# Designing a minibinder for a carboxypeptidase regulatory-like domain

One isoleucine marks this site: it sits in a strand of the target, a carboxypeptidase regulatory-like domain-containing protein, and meets both a strand and a helix of an 85-residue minibinder. All structures and binding outcomes here come from computation, and none is an experimental measurement.

Target sequence: MKRYPACAGALLLPLLVCACGSETSGDRALYPVSGQVVVDGKPAEGVVVQFHLLNHYRDPDAPRPSATTDATGRFQMKMDEGKQGAPAGQYVATFLWPAAVGGKDKLASAFAEPEESGYIAIVENQPVELPPFAIRMNRKR

Starting binder: NEEDKKYYLVIDINAKIEGKLVMSETIEVPLTKEEFELLKADPELRESTVLSIVQSVKEVIKVETGAEKEGKPVVITARFELEVQ

Co-folded model of the target and the binder:
Amino acid sequence: MKRYPACAGALLLPLLVCACGSETSGDRALYPVSGQVVVDGKPAEGVVVQFHLLNHYRDPDAPRPSATTDATGRFQMKMDEGKQGAPAGQYVATFLWPAAVGGKDKLASAFAEPEESGYIAIVENQPVELPPFAIRMNRKR
Amino acid sequence: NEEDKKYYLVIDINAKIEGKLVMSETIEVPLTKEEFELLKADPELRESTVLSIVQSVKEVIKVETGAEKEGKPVVITARFELEVQ
């Protein structure tokens, strides 16, 4: 009489397809991203800049890097947990410029929504200093 | 005459290589009225159209500056809007 052992444990080998780097996709590499906001030709302090991943504006898992400009209008992007930088990606930038803490947006909400902003930034797999975002409040039609 | 109106997608592109501005250009893409209204009504299509153009410009910059051969990245920001002239 011959016994055929049913080796149920022999299927663990599929786990050897390890691109171990891919397992940290929730911790995507972050690249330092800096830039400047200029409104009507002048550096603008206190502008809240947020990046919205293209085609994923409503995805709750999409990265949303943000920053606030300093007295020279410069900013450095960071993620929600205060981690410096942003993942590589193609973004639409939005801008809010409150008149005071909790105040009205001095940009009249013209650039507050990603569908209406019209500013694009591309972050590649490297540190980057972006060209300035030049915002014109009194545009010709 | 309103039939003489011209419709454009206007794209301002700024590009840097190694922190130096290498391009600052405005591209005006002529549109039919039908294309203009389509892009006006559909933000996702509008943004995908702009991105396609920006990516093409980026590739041209990489070739013309030699950045492709030297492995130097091209950093891009763009501004776009729909315009009637």

That isoleucine is the target's I120. The binder's third strand pairs, backbone to backbone, with target G118, I120 and I122, while its second helix lies against target L54, Y57, Q90 and I120. Each design makes one swap in the binder and is compared with the current lead, which at first is the starting sequence.

## The third strand and the loop before it

What does A78->W do in the middle of the binder's third strand?

Result: The swap is predicted to destabilize the complex severely and is dropped. A78 forms a backbone hydrogen bond with target I120, whereas the tryptophan design has no reliably modelled pose. There are no new contacts to inspect, but a broad, rigid ring may be too much to fit where the strands meet.

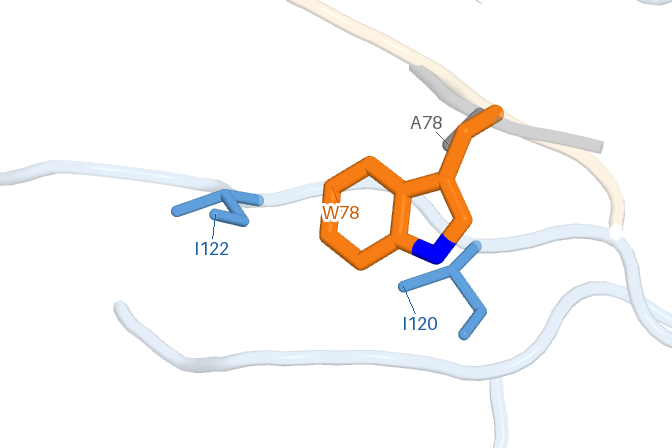
Binder swap A78->W near target I120 and I122, with the old side chain in gray, the new one in orange and target residues in blue. The close-ups each come from a single predicted structure, whose polar contacts are dashed; the discussion ignores those that don't recur across predictions.

How does V75->P fare in the loop leading into that strand?

Result: This design is expected to be a stronger binder and becomes the current lead. Valine touches target V128 and L130; proline keeps both and adds E129. Elsewhere, binder K16 and K62 gain salt bridges to target E129 and E124 respectively, and the backbone of binder G71 hydrogen-bonds to target Q126. Proline restricts backbone rotation, so it may hold the loop in a shape that suits this surface.

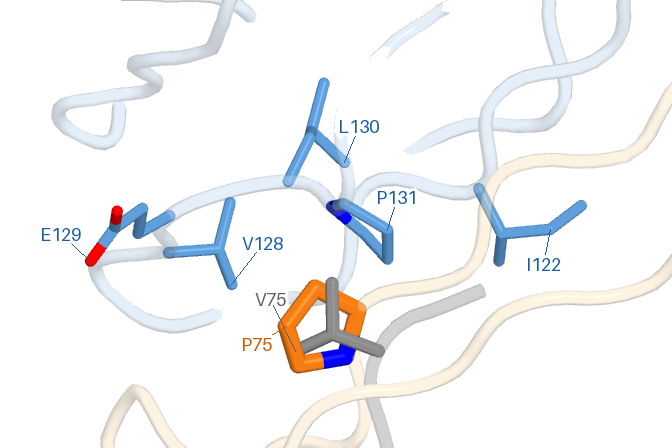
V75->P beside target V128, E129 and L130.

What follows from R79->H in the third strand?

Result: Predicted binding is about the same, so the lead stays. Arginine rests against target Y119 and hydrogen-bonds to it, but also lies near the like charge of target R139. Histidine contacts target G118 and Y119 with neither the bond nor the repulsion, and binder P43 loses touch with target E115. The losses and the relief may cancel.

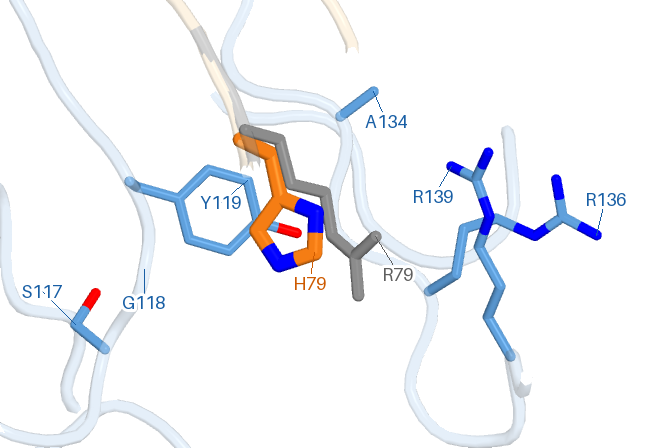
R79->H with target G118, Y119, R136 and R139.

One residue along, what is the effect of F80->H?

Result: The swap is predicted to be harmless, though it brings no gain and is not kept. Like phenylalanine, histidine lies against target G118 and I120 and keeps the backbone hydrogen bond to G118. A smaller, more polar ring appears able to do the same job.

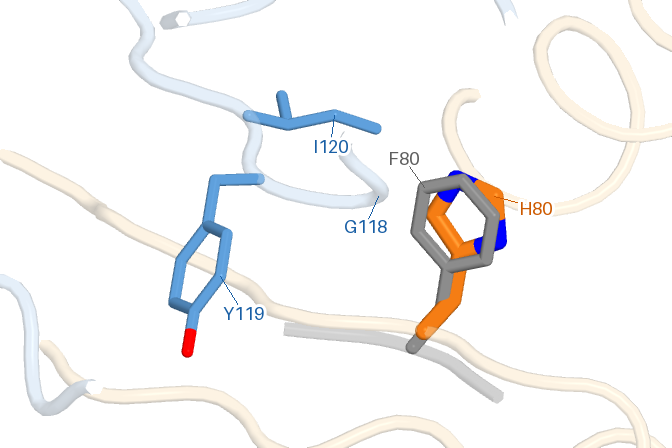
F80->H against target G118, Y119 and I120.

Back at position 79, how does R79->D compare?

Result: It is computed to be unfavorable and is discarded. Aspartate still touches target Y119, gives up the hydrogen bond to it, and replaces repulsion with salt bridges to target R136 and R139. These contacts do not explain the decline, since histidine also loses that bond without penalty. Aspartate's poor fit to strand geometry is one possible cause.

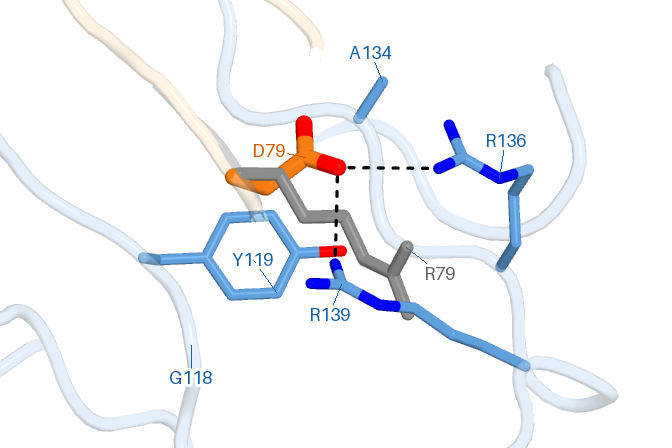
R79->D near target Y119, R136 and R139, with the old binder laid onto the new pose.

What happens with I76->S, near the start of the strand?

Result: Predicted binding hardly changes, and the lead stands. Serine loses isoleucine's side-chain contact with target I122 but preserves the backbone hydrogen bond to it. Next door, binder T77 gains contact with target A121 and loses its hydrogen bond to the backbone of target P131. Position 76 seems to contribute mainly through its main chain.

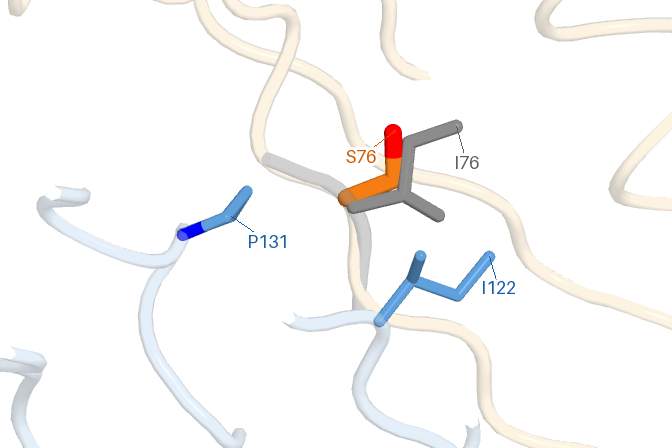
I76->S with target I122 and P131.

And with I76->Y at the same position?

Result: This design is expected to be a much weaker binder and is set aside. Tyrosine touches target I122, but the backbone hydrogen bond to that residue is gone. So are the hydrogen bonds from binder G71, V74 and T77 to target Q126, E124 and P131 respectively. The large ring probably pries this end of the strand away from its partner.

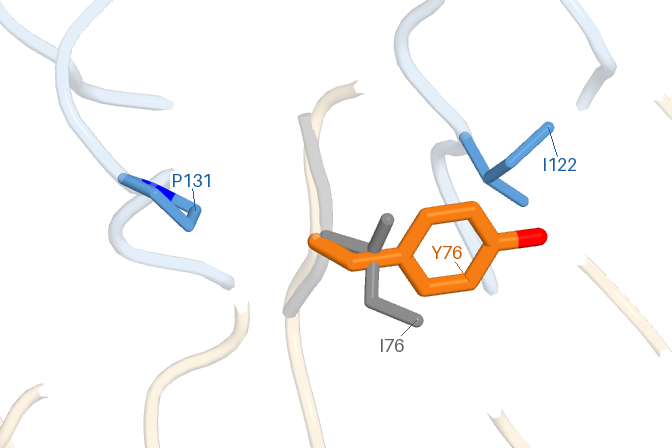
I76->Y with target I122 and P131, the old binder laid onto the new pose.

What does the charge reversal E81->K do farther down the strand?

Result: It is computed to be neutral and is not adopted. Glutamate forms a salt bridge with target R139, while lysine finds no lasting partner. Salt bridges exposed to water often contribute little, which may be the case here.

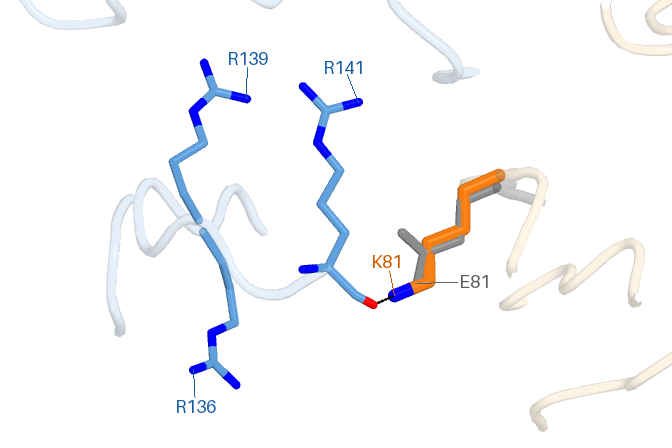
E81->K near target R136, R139 and R141.

## The second helix and the strand beside it

How does E47->K fare in the binder's second helix?

Result: The swap is predicted to be harmful, so the lead is unchanged. Glutamate lies against target L54 and Y57 and hydrogen-bonds to Y57. Lysine loses that bond but also reaches target V92 and E115, and bonds to the backbones of P114 and E115. Meanwhile binder P43 and R46 lose their hold on target E115, although binder E83 gains a salt bridge to target R141. The long, charged side chain may displace its neighbors while sitting poorly in a partly hydrophobic patch.

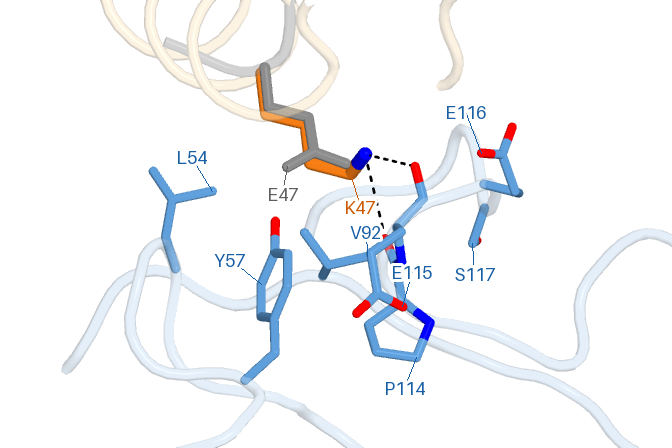
E47->K among target L54, Y57, V92, P114 and E115.

What comes of I76->V in the third strand?

Result: Predicted binding stays level, and the swap is not kept. Valine, like serine, gives up side-chain contact with target I122 and retains the backbone hydrogen bond. Across the variants at this position, the outcome tracks whether that bond survives.

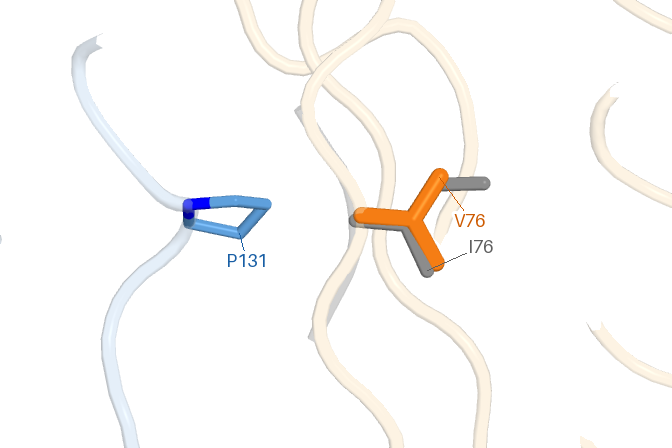
I76->V near target P131, with the old binder laid onto the new pose.

Returning to the helix, what does E47->Q do?

Result: It is predicted to stabilize the complex, and this design becomes the current lead, carrying V75->P with it. Glutamine keeps contact with target L54, leaves Y57, reaches V92 and hydrogen-bonds to the backbone of P114. Lysine also reaches V92 and P114, so those contacts alone cannot account for the gain. A neutral amide probably sits more easily beside hydrophobic residues than either charge does, and unlike glutamate it can donate a hydrogen bond.

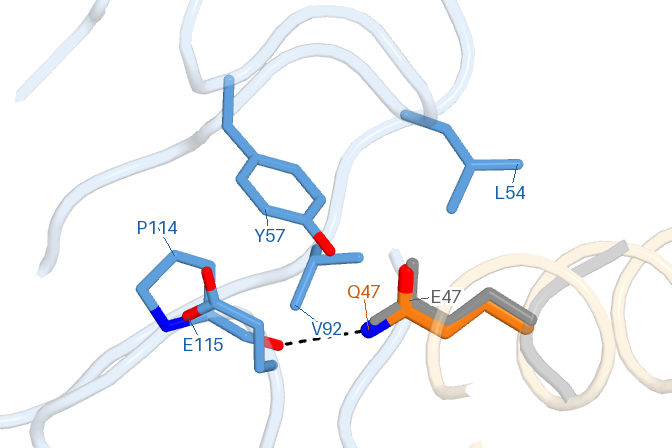
E47->Q among target L54, Y57, V92 and P114, with the old binder laid onto the new pose.

In the loop before the third strand, how does P75->L compare?

Result: Predicted binding is weaker, and proline stays. Where proline spans target V128, E129 and L130, leucine touches only V128. Target E124 also loses its salt bridge with binder K62 and its hydrogen bond with the backbone of binder V74. Since proline outperforms both valine and leucine, its compact shape and constrained backbone seem to matter more than hydrophobic bulk.

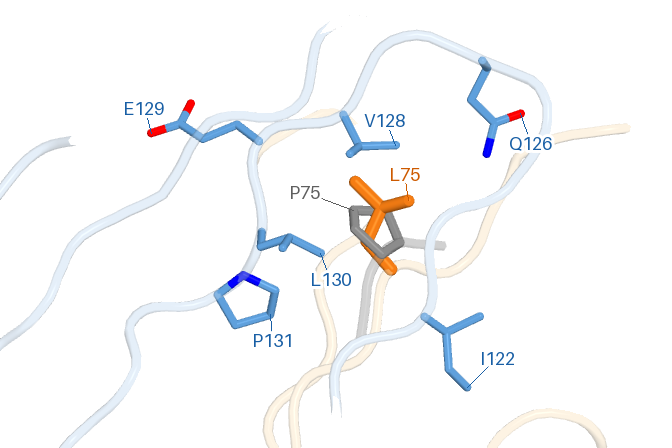
P75->L beside target V128, E129 and L130.

What is the effect of E44->F, early in the second helix?

Result: The swap is computed to be neither favorable nor unfavorable and is left behind. Glutamate only grazes target N55 and R58, while phenylalanine settles against N55. Binder V10 and D12 also gain contacts with target R141, but binder R79 now lies near that like charge. Polar N55 probably offers an aromatic ring little hydrophobic surface to bury.

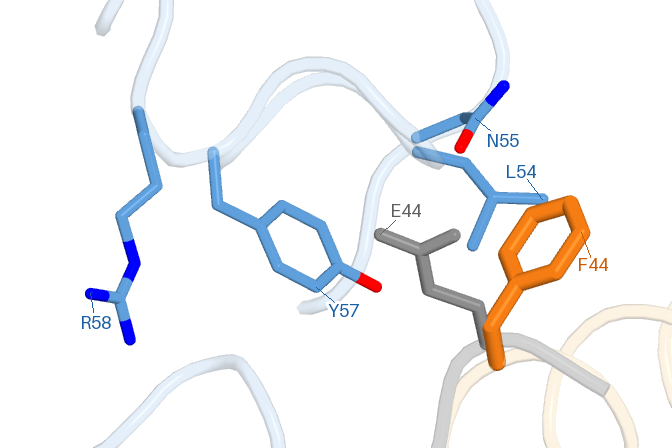
E44->F near target N55 and R58.

## The binder's N-terminal segment and first two strands

What does D4->N do in the binder's opening loop?

Result: No real change in binding is predicted, and the lead remains. Neither side chain holds a contact with the target, so removing this charge has little to act on.

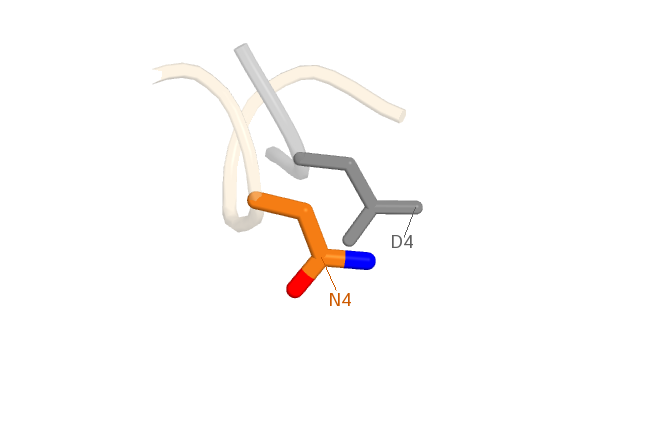
D4->N, with no target residue close enough to draw.

How about E25->W in the second strand?

Result: This design is expected to bind about as well as the lead and is not retained. Glutamate rests on target Y4, but tryptophan makes no persistent contact. Binder K16 gains packing against target E129, while binder G71, V74 and T77 lose their hydrogen bonds to the target. I76->Y loses those same bonds, which points to its broken strand pairing as the likelier cause of that design's decline.

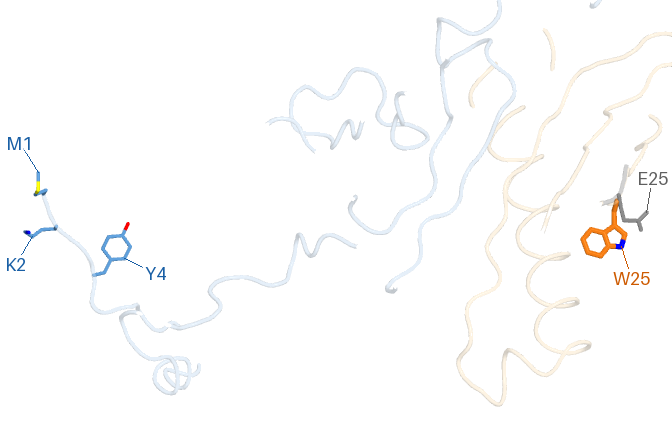
E25->W near target M1, K2 and Y4.

What follows from V10->D in the first strand?

Result: The swap is predicted to be harmless but no improvement, so valine stays. Neither residue engages the target consistently, and the added negative charge forms no lasting salt bridge with target R139.

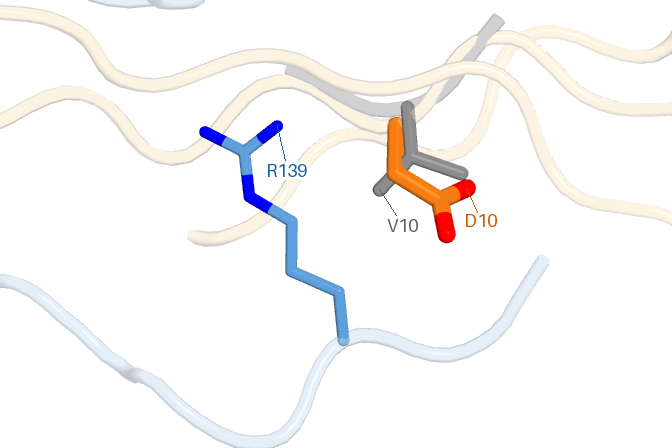
V10->D with target R139.

## Around target I120 and E124

How does P73->L fare in the loop before the third strand?

Result: Predicted binding is essentially unchanged, and the lead holds. Proline touches target Q126, and leucine extends to E124 and V128 as well. Binder E28 gains a salt bridge to target R141, but binder K62 and V74 release target E124, and binder G71 releases Q126. The wider packing may offset the lost polar contacts.

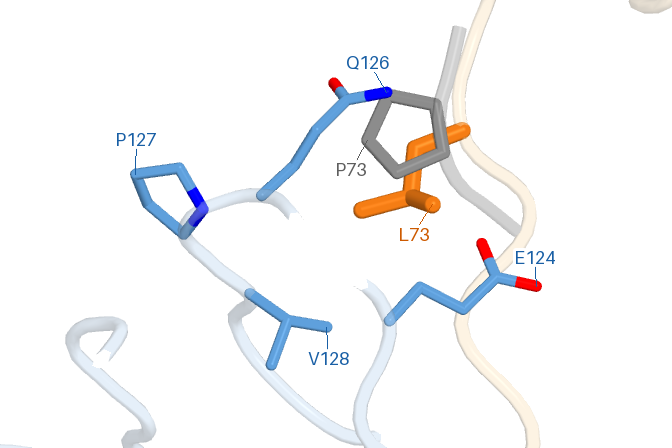
P73->L beside target E124, Q126 and V128.

What happens with A78->M in the middle of the third strand?

Result: Its computed effect is neutral, and alanine is kept. Methionine preserves the backbone hydrogen bond with target I120 and adds side-chain contact, but the pose shifts. Binder Q47 moves its hydrogen bond from the backbone of target P114 to that of N55. Binder V50 and V54 gain contacts with target L54 and Q90 respectively, while binder V74 and T77 lose hydrogen bonds. A flexible chain can apparently be accommodated where tryptophan's rigid ring cannot.

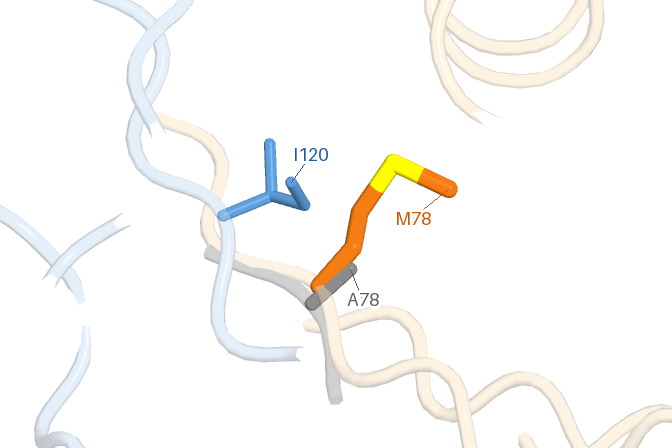
A78->M against target I120.

What does K58->F do in the second helix?

Result: The swap is predicted to destabilize the complex and is not carried forward. Lysine forms a salt bridge with target E124; phenylalanine merely lies against it, and binder K62 loses its bridge too. P73->L tolerates losing the K62 bridge, so the likely cost here is leaving E124 with neither lysine as a partner.

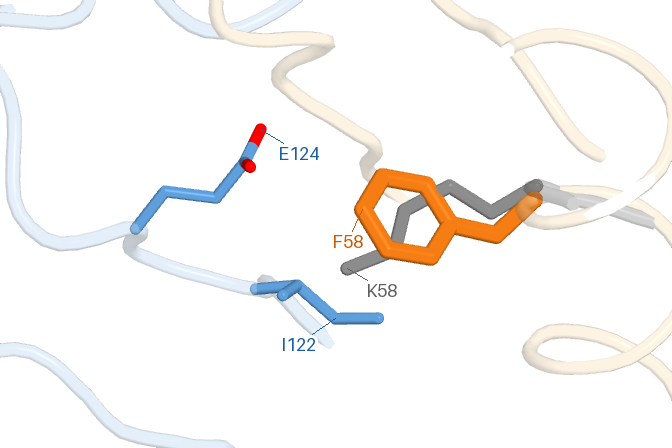
K58->F near target I122 and E124.

## The whole interface

The best design carries V75->P and E47->Q. It has a confidently modelled interface and is expected to be a much stronger binder than the starting design.

Final binder: NEEDKKYYLVIDINAKIEGKLVMSETIEVPLTKEEFELLKADPELRQSTVLSIVQSVKEVIKVETGAEKEGKPVPITARFELEVQ

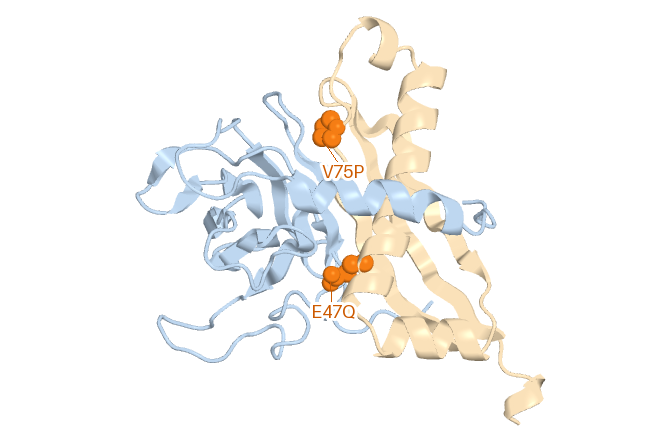
The final complex, with the target in pale blue, the binder in pale orange and the side chains that differ from the start as orange spheres.

The predictions favor a binder whose positions 76, 78 and 80 pair through their backbones with target I122, I120 and G118. Small or moderate side chains suit position 76, alanine or flexible methionine suits 78, and phenylalanine or histidine suits 80. Proline is preferred at 75, against target V128, E129 and L130. On the helix, the models favor neutral glutamine at 47, beside target L54, V92 and P114, and lysine at 58, facing target E124.

They disfavor bulky rings at 76 and 78, leucine at 75, lysine at 47, aspartate at 79 and phenylalanine at 58. The swaps tried at binder positions 4, 10, 25, 44, 73 and 81 make little predicted difference. Extra contacts alone are a poor guide on this target: the predictions favor side chains that suit their patch and leave the strand pairing intact.